# An antibody Fv against Leptospira nuclear transport factor 2

The starting design was an antibody Fv that sat across several strands and neighbouring loops of nuclear transport factor 2 from Leptospira vanthielii. All structures and binding effects described here were computed, and none was measured.

Target sequence: MKIPKIAETLIQASNERDVEMYLSCFTQNAIYADIGEKETVVGKKAIEKNFREMKYEVHTEPTHIEETSDKITMKVKATGNFKGSPLHFEYQIKLQSGLIQDLKIDLI

Starting design: VH: QVQLVQSGAEVRKPGASVKVSCKASGDTSGSIAVSWVRQAPGQGLEWMGSINLIFDTTAYAQKFQGRVTITADESTSTAYMELSSLRSEDTAIYYCARDTFGVYSFDSWGKGTLVTVSS VL: DIQMTQSPSTLSASIGDRVTITCRASEGVLDLLAWYQQKPGKAPKLLIYKASNLQSGAPSRFSGSGSGTDFTLTISSLQPDDFATYYCQQDAKPPLTFGGGTKLEIK

This is the structural model for those sequences.
Amino acid sequence: MKIPKIAETLIQASNERDVEMYLSCFTQNAIYADIGEKETVVGKKAIEKNFREMKYEVHTEPTHIEETSDKITMKVKATGNFKGSPLHFEYQIKLQSGLIQDLKIDLI
Amino acid sequence: QVQLVQSGAEVRKPGASVKVSCKASGDTSGSIAVSWVRQAPGQGLEWMGSINLIFDTTAYAQKFQGRVTITADESTSTAYMELSSLRSEDTAIYYCARDTFGVYSFDSWGKGTLVTVSS
Amino acid sequence: DIQMTQSPSTLSASIGDRVTITCRASEGVLDLLAWYQQKPGKAPKLLIYKASNLQSGAPSRFSGSGSGTDFTLTISSLQPDDFATYYCQQDAKPPLTFGGGTKLEIK
């Protein structure tokens, strides 16, 4: 399965808990939304806070990907120490200038 | 399909508390959260708070922070909303609502519980 | 908090008219916007979720559009059953705020 570099970097940074690599994926005013949690944050500072405050050990692996010029839809399997593991999510990514402007995470 | 059955109407004096129940029946397997929404006479809808059934986390509107407690009992499929330090402006119909994954909006609603606060 | 501004507050229209109701969020909410119909004495009923998806059981004459901050609900051909109050709601983050409502009156 071929994974766009930006999506690969996002997943790698998330799995390694690499804050700097993770934030490098986003535009300055990016929107991150976890739809099931009703959690939407705007801007790198808020995204950083959200990322650092993760309470669970989570490993995320892509299972399916569709790509257009400015959008990526990626299904992932999340495994970890949380209730109901594994869970499956759909990442809906909108790009601006090669960086993530919008990330929506749907539970599927 | 999910049906939400709420407890009956309540009358309270200012300063008291009220606890409203919301029992779910039918297929609850896709439920994400239970929210409480109120509507004062002649007014619009006001979201009060929610409990996420997957992660057991709560969120409350700041206006009600400190006065509202939302809980759920999985064994009885029942959610509760308790509002304390009641005032006359808390007179309203109190709805419970559920969302399900994939939709994430309130696709099931209870019939509402009238709470009247009067001296 | 995200403010949801709904307009108009009251709308009169005739049977068969195309009706448009608007909703504006004070911050971007992506497509995380719902529309509800409420008839007097009844609980609200979901019509549209994720800005444009028609809820199961809702009449196909209802449609939603928009993203970010500006959203519309459209009724393509108004029917007598559509007399109600309509609310938008953002689903992006708590408080999950509603618009002020639009009361649709049939001429």
């Amino acid at each position: 399965m071929k994974i766009p570099k930006i999506a690969e970097t996002l997943i790698q940074a998330s799995n390694e808990r690499d804050v700097e690599m993770y934030l490098s994926c986003f535009t300055q005013n990016a929107i991150y939304a976890d739809i099931g949690e009703k959690e939407t944050v705007v801007g790198k500072k808020a995204i950083e806070k959200n990322f650092r405050e993760m309470k669970y050990e989570v490993h995320t692996e892509p299972t399916h990907i569709e790509e257009t010029s400015d959008k990526i839809t990626m299904k992932v399997k999340a495994t970890g120490n949380f209730k109901g593991s594994p869970l499956h999510f759909e990442y809906q990514i909108k790009l601006q200038s090669g960086l993530i402007q919008d990330l929506k995470i749907d539970l599927i | 399909q999910v049906q939400l059955v709420q407890s009956g109407a309540e009358v309270r004096k200012p300063g008291a508390s009220v606890k409203v129940s919301c029992k779910a029946s039918g297929d609850t397997s896709g439920s994400i959260a239970v929210s409480w929404v109120r509507q004062a006479p002649g007014q619009g809808l006001e979201w009060m708070g929610s409990i996420n059934l997957i992660f057991d986390t709560t969120a409350y509107a700041q206006k009600f922070q400190g006065r509202v407690t939302i809980t759920a009992d999985e064994s009885t499929s029942t959610a509760y909303m308790e509002l304390s330090s009641l005032r006359s402006e808390d007179t309203a119909i109190y709805y419970c609502a559920r969302d399900t994954f994939g939709v994430y909006s309130f696709d099931s609603w209870g019939k509402g519980t009238l709470v009247t606060v009067s001296s | 908090d995200i403010q949801m501004t709904q307009s108009p507050s009251t709308l009169s229209a005739s049977i068969g008219d195309r009706v448009t109701i608007t909703c504006r969020a004070s911050e971007g909410v992506l497509d995380l916007l719902a529309w509800y119909q409420q008839k007097p004495g009844k609980a609200p009923k979901l019509l549209i979720y994720k800005a444009s998806n028609l809820q199961s059981g809702a009449p196909s004459r209802f449609s939603g559009s928009g993203s970010g901050t500006d959203f519309t609900l459209t009724i393509s051909s108004l029917q007598p059953d559509d007399f109600a109050t309509y609310y938008c709601q953002q689903d992006a983050k708590p408080p999950l705020t509603f618009g002020g409502g639009t009361k649709l009156e049939i001429k």

Residues are numbered sequentially along each chain, and binder residues are marked VH or VL.

At the centre, VH Tyr104 in CDR-H3 lay against target Ile35, Gly36 and Asp106. Target Lys38 was held by VH Asp99, VL Pro94 and VL Leu96. Further salt bridges joined VL Asp31 to target Lys104, VL Lys50 to target Asp106, and VH Glu74 to target Lys83.

## The light-chain loops and neighbouring heavy-chain positions

With the starting design as the reference, VL Asp31→Thr, Leu32→Lys and Ala92→Ser together gave a far poorer predicted binder. The original residues had engaged target Lys104, Ile35 and Thr40, respectively. The variant could not be placed reliably, but losing an acid and adding a lysine near target Lys104 may have spoiled the charge match.

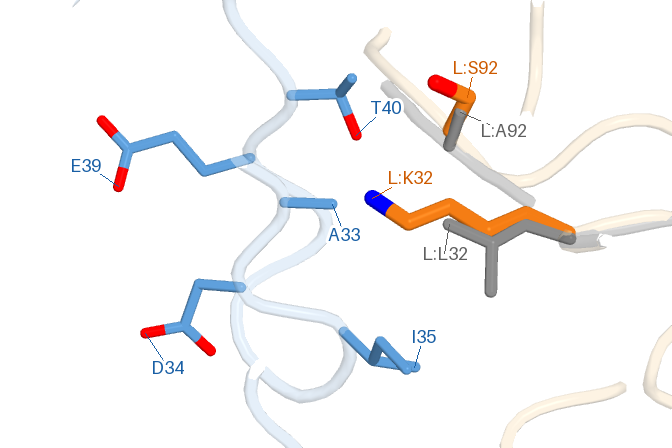
VL Leu32→Lys and Ala92→Ser are overlaid on the reference pose near target Ile35 and Thr40, with old side chains gray, new ones orange and target residues blue. Here and below, any dashes link polar atoms that lie close in one sampled model; the description keeps to bonds found in a majority of the models.

VL Leu96→Tyr left predicted binding about the same. The tyrosine in CDR-L3 still touched target Lys38 and added a hydrogen bond to its backbone, while VL Asp91 gained a salt bridge to that lysine. Packing lost elsewhere, including that of VL Pro94, may have offset these gains. Leucine was retained.

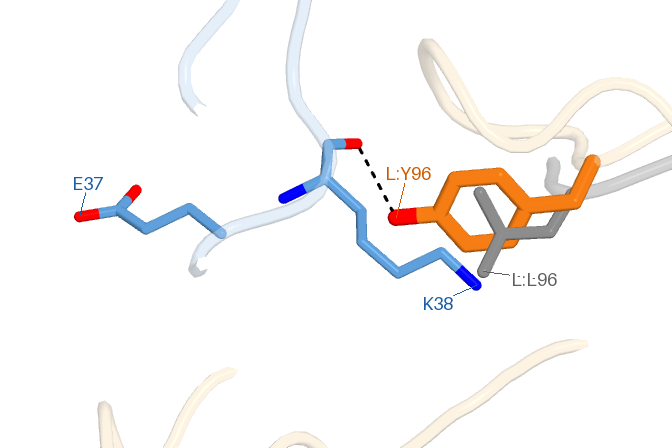
VL Leu96→Tyr is shown beside target Glu37 and Lys38.

The combination of VH Tyr104→Leu with VL Leu30→Tyr and Lys93→Tyr was strongly disfavored by the calculation. Leucine could not reproduce the hydrogen bond from VH Tyr104 to the backbone of target Leu107, and a ring at VL 30 may have crowded target Ile31. Without a dependable pose, the cause remained open.

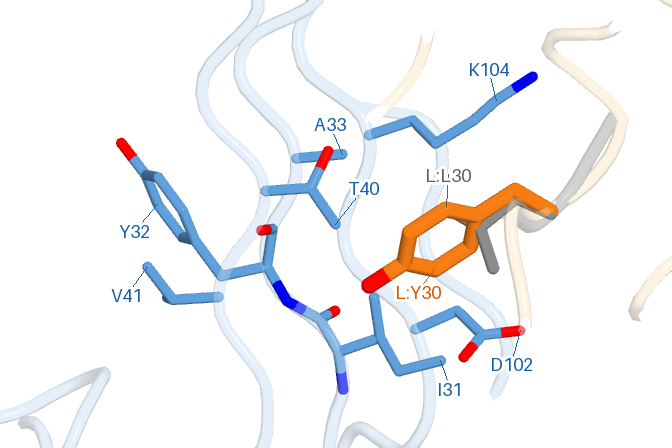
VL Leu30→Tyr is superimposed on the reference pose near target Ile31, Asp102 and Lys104.

A design carrying VH Thr57→Gln with VL Asp31→Glu and Ala92→Ser was predicted to bind much more weakly. VH Thr57 had only grazed target Glu37, whereas the two VL residues had bonded to target Lys104 and Thr40. Keeping a negative charge at VL 31 did not rescue this combination, and its uncertain placement left the loss unexplained.

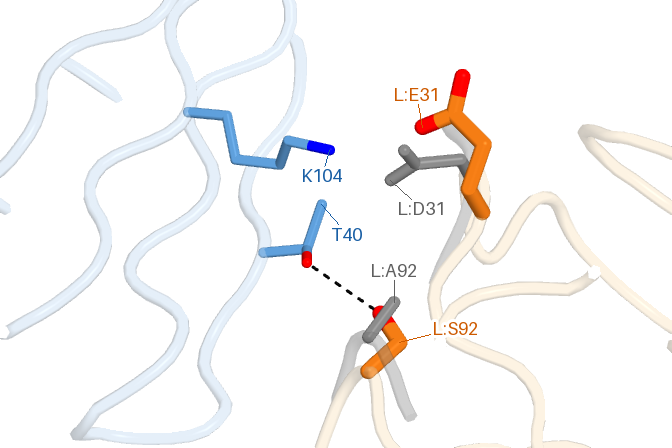
VL Ala92→Ser and Asp31→Glu appear with target Thr40 and Lys104.

On its own, VL Asp31→Ser was expected to reduce affinity. The salt bridge to target Lys104 disappeared, and the short, neutral serine found no lasting partner. This isolated change suggested that the charge pair in CDR-L1 contributed to predicted binding.

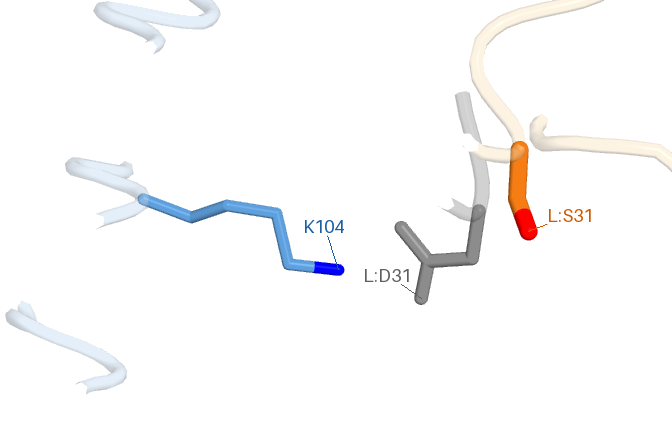
VL Asp31→Ser is drawn with target Lys104.

VL Asp31→Gly, Asp91→Pro and Pro94→Leu made a design far inferior by the score. It gave up the same acid and altered two CDR-L3 residues next to target Lys38. Glycine loosens a backbone and proline restricts it, so the loops may also have changed shape, although no trustworthy pose emerged to show this.

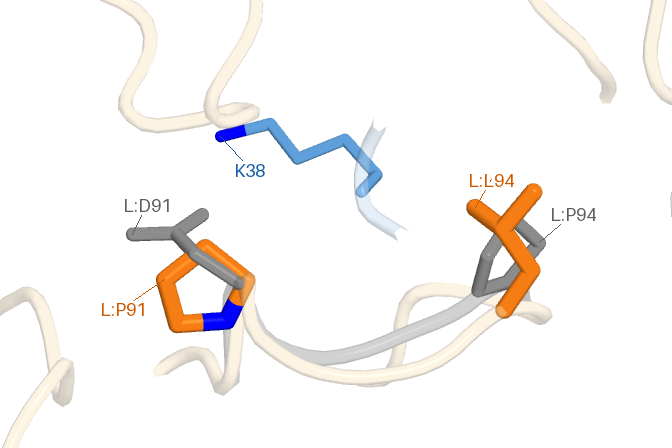
VL Pro94→Leu and Asp91→Pro are laid onto the reference pose beside target Lys38.

VH Tyr104→Phe and Ser105→Lys, joined by VL Pro94→Arg, yielded a poorer predicted binder. Phenylalanine lacked the hydroxyl that had reached the backbone of target Leu107, and arginine put a positive charge where proline had touched target Lys38. VH Ser105 had made no stable contact. Either of the first two effects could have hurt, but the new arrangement was unresolved.

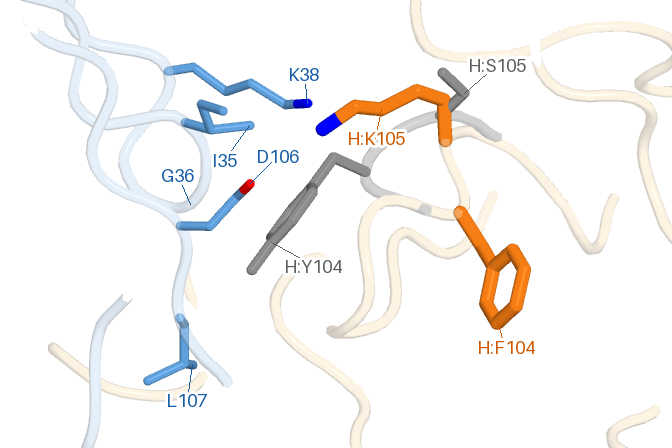
VH Tyr104→Phe and Ser105→Lys are overlaid on the reference pose near target Lys38, Asp106 and Leu107.

The single change VL Leu30→Arg was expected to reduce affinity sharply. Leucine had rested against target Ile31, Asp102 and Lys104. The variant's position was uncertain, but the result suggested that this patch suited a compact hydrophobic side chain better than a long cation, despite the nearby acid. The starting design remained the reference.

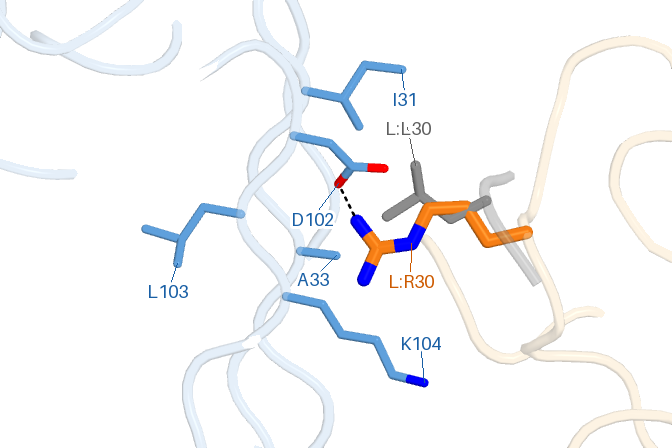
VL Leu30→Arg is shown among target Ile31, Asp102 and Lys104.

## CDR-L3 and CDR-H3 around target Lys38

Pairing VH Ile32→Val with VL Pro94→Thr produced a better predicted binder. Unlike proline, threonine has a backbone NH, and VL Thr94 formed a main-chain hydrogen bond with target Lys38 while still lying against it. VH 32 was peripheral before and after. The new bond was therefore a plausible explanation, though the changes were not tested apart. Both entered the reference.

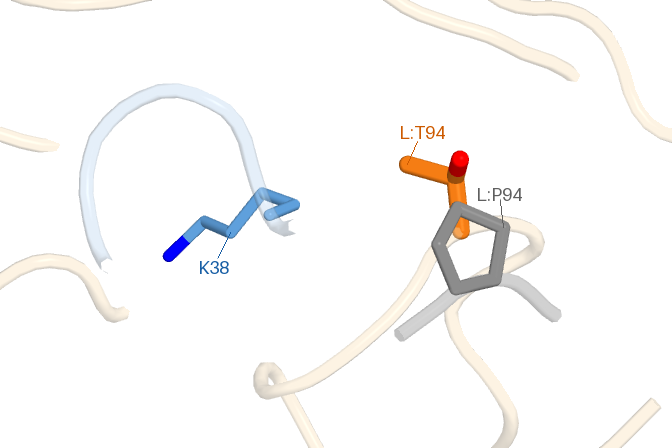
VL Pro94→Thr appears next to target Lys38.

VH Tyr104→Arg was predicted to bind more tightly than that reference and was carried forward. Arginine preserved the packing against target Ile35 and Asp106, and turned a hydrogen bond with that aspartate into a salt bridge. It also bonded to the backbone of target Gly36, while the bond to target Leu107 was lost. The new charge pair apparently outweighed both the closeness of positive target Lys38 and the loss of the salt bridges made by VH Asp99 and VL Lys50.

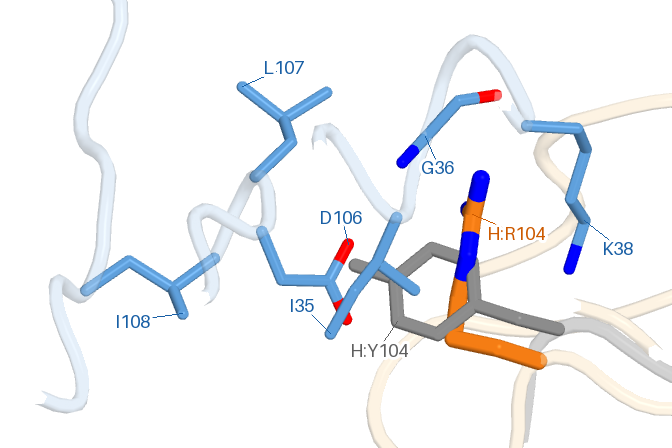
VH Tyr104→Arg is drawn with target Ile35, Gly36, Lys38 and Asp106.

VH Thr100→Ser and Phe106→Leu, together with VL Lys93→Ser, were favored by the calculation and became part of the reference. VL Lys93 had only brushed the target, whereas serine hydrogen-bonded to the backbone of target Thr40. Neither VH position made a lasting contact, so any effect of theirs was probably indirect. VH Phe55 also gained packing against target Gly36, Glu37 and Leu107, and no single change could be credited.

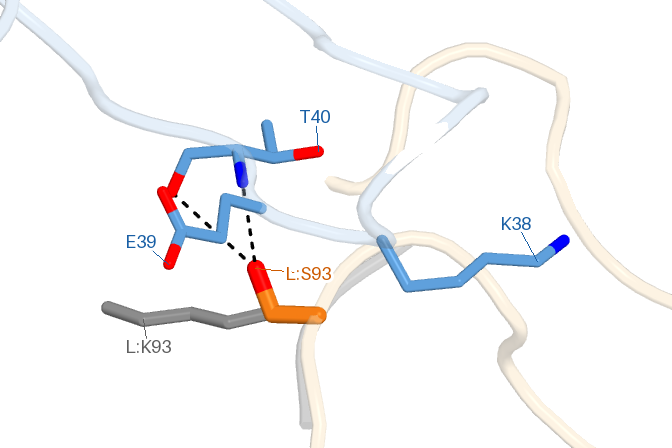
VL Lys93→Ser is shown alongside target Lys38, Glu39 and Thr40.

## CDR-H2 and the central contacts

VH Asn52→Thr, Leu53→Phe and Arg104→Lys were jointly expected to enhance affinity, and this design became the reference. VH Thr52 hydrogen-bonded to target Glu37, where asparagine had reached target Gly36, and the backbone of VH Phe53 bonded to target Lys83. VH Lys104 kept the salt bridge to target Asp106 and restored the bond to the backbone of target Leu107. Elsewhere, VH Asp99 paired with target Lys38 again, and VH Phe55 met target Tyr56 and Phe82. The benefit may have come from several of these contacts.

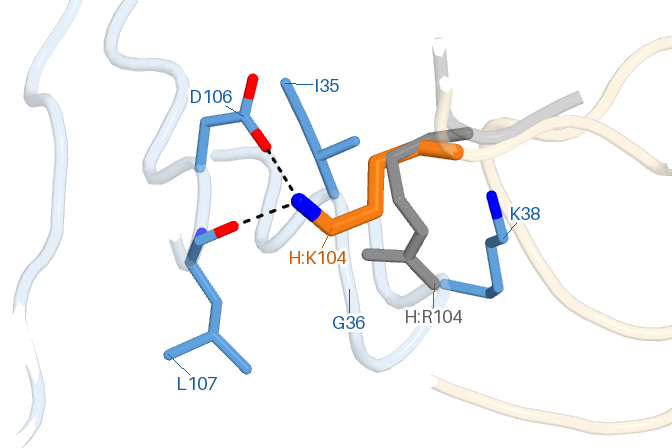
VH Arg104→Lys appears among target Ile35, Lys38, Asp106 and Leu107.

With VH Ile54→Gln and Thr57→Glu, the design was a much poorer predicted binder. Glutamine still touched target Leu87 and added a bond to the backbone of target Lys83. Glutamate traded a hydrogen bond with target Glu37 for a salt bridge to target Lys55. These new bonds may not have repaid the cost of placing a polar group against leucine and an acid near another acid.

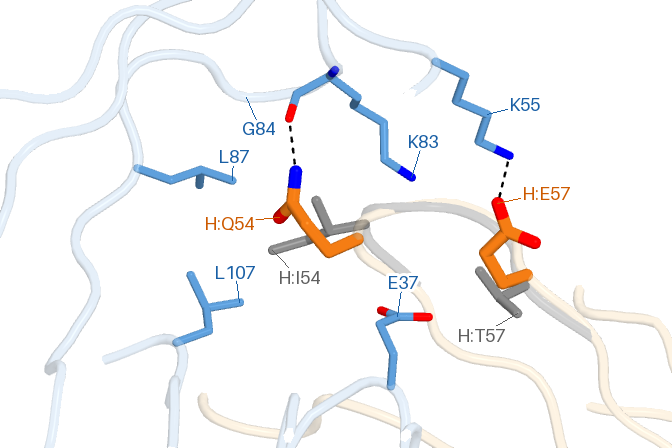
VH Ile54→Gln and Thr57→Glu are drawn with target Glu37, Lys55, Lys83 and Leu87.

VL Ser93→Leu was level with the reference by the score, and serine stayed. In this background both residues only skimmed target Lys38, Glu39 and Thr40, which suggested that the serine hydroxyl was dispensable.

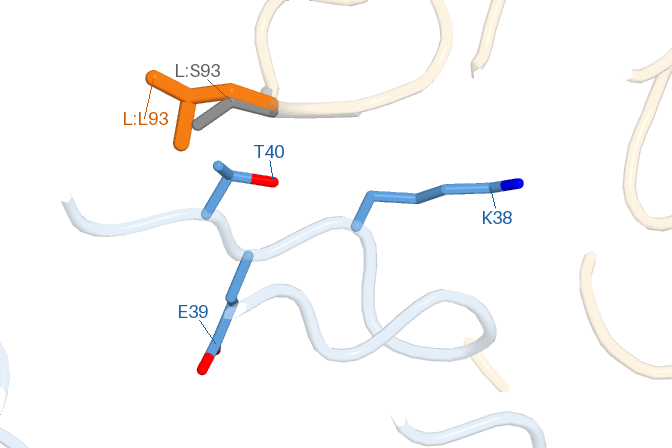
VL Ser93→Leu is shown near target Lys38, Glu39 and Thr40.

VH Phe53→His combined with VL Asp31→Ser was heavily disfavored by the calculation. Neither new residue held on to the target, so the backbone bond to target Lys83 and the salt bridge to target Lys104 were both lost. The VL change alone had cost less earlier, hinting that histidine added to the penalty, although the backgrounds differed.

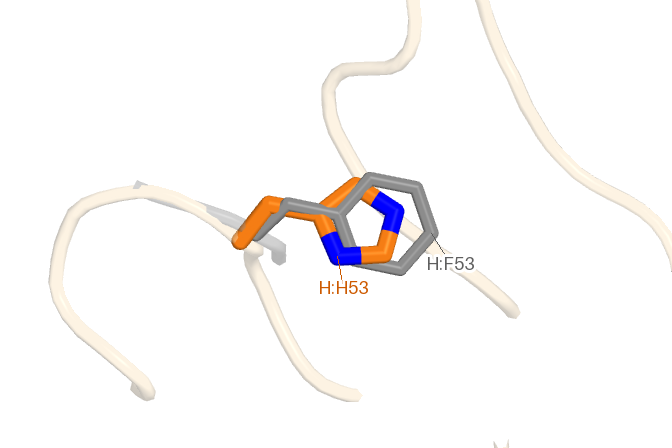
VH Phe53→His is shown with no target residue near enough to draw.

A design with VH Lys104→Gly and VL Ser93→Phe was predicted to bind far more weakly. Glycine gave up the salt bridge to target Asp106 and nearly all the surrounding contact. Although VL Phe93 settled against target Thr40 and Val42, the pose shifted and CDR-L3 lost its main-chain bonds to target Lys38 and Glu39. Removing the central side chain was the likelier cause, but it was not isolated. Neither change was kept.

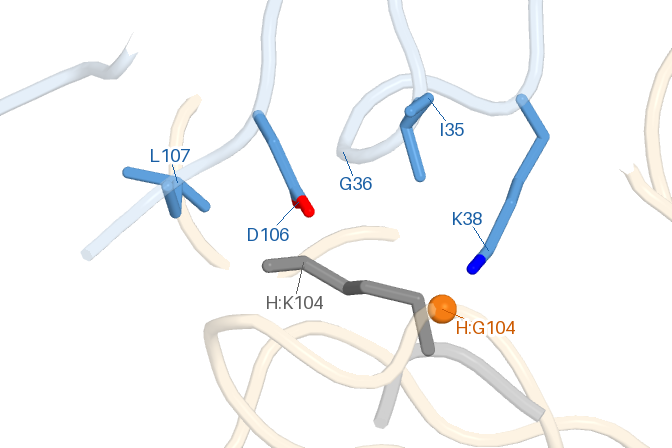
VH Lys104→Gly appears with target Ile35, Lys38, Asp106 and Leu107.

## The whole interface

The best design overall carried VH Ile32→Val, Asn52→Thr, Leu53→Phe, Thr100→Ser, Tyr104→Lys and Phe106→Leu, plus VL Lys93→Ser and Pro94→Thr. It was a far better predicted binder than the start, with a confidently modelled interface.

Final design: VH: QVQLVQSGAEVRKPGASVKVSCKASGDTSGSVAVSWVRQAPGQGLEWMGSITFIFDTTAYAQKFQGRVTITADESTSTAYMELSSLRSEDTAIYYCARDSFGVKSLDSWGKGTLVTVSS VL: DIQMTQSPSTLSASIGDRVTITCRASEGVLDLLAWYQQKPGKAPKLLIYKASNLQSGAPSRFSGSGSGTDFTLTISSLQPDDFATYYCQQDASTPLTFGGGTKLEIK

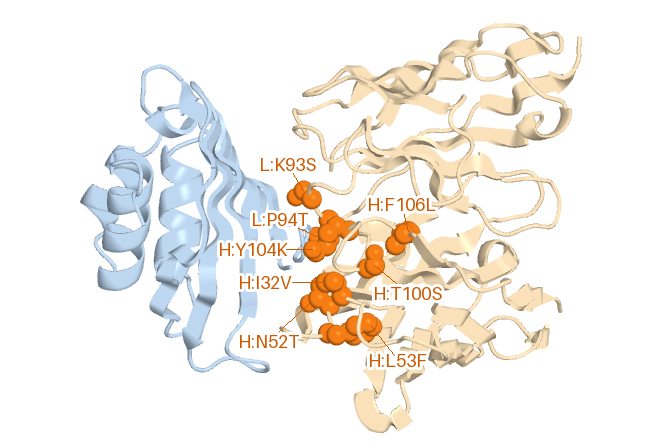
The final complex is shown with the target pale blue, the binder pale orange and side chains that differ from the start as orange spheres.

The predictions favored a long, positively charged side chain at VH 104, able to lie along target Ile35 and pair with target Asp106. In CDR-L1 they favored leucine at VL 30 and aspartate at VL 31, facing target Lys104. In CDR-L3, the best design used backbone bonds from VL Ala92 and Thr94 to the strand bearing target Lys38 and Glu39, while VL 93 and 96 each tolerated a substitution.

On the less direct evidence of combined changes, the predictions also favored small hydrogen-bonding residues at VH 52 and 57 beside target Glu37, and hydrophobic residues at VH 53 to 55 near target Phe82, Lys83 and Leu87. They argued against arginine at VL 30 and against removing the acid at VL 31. More tentatively, they disfavored stripping VH 104 of its polar tip, or pairing a polar VH 54 with an acidic VH 57.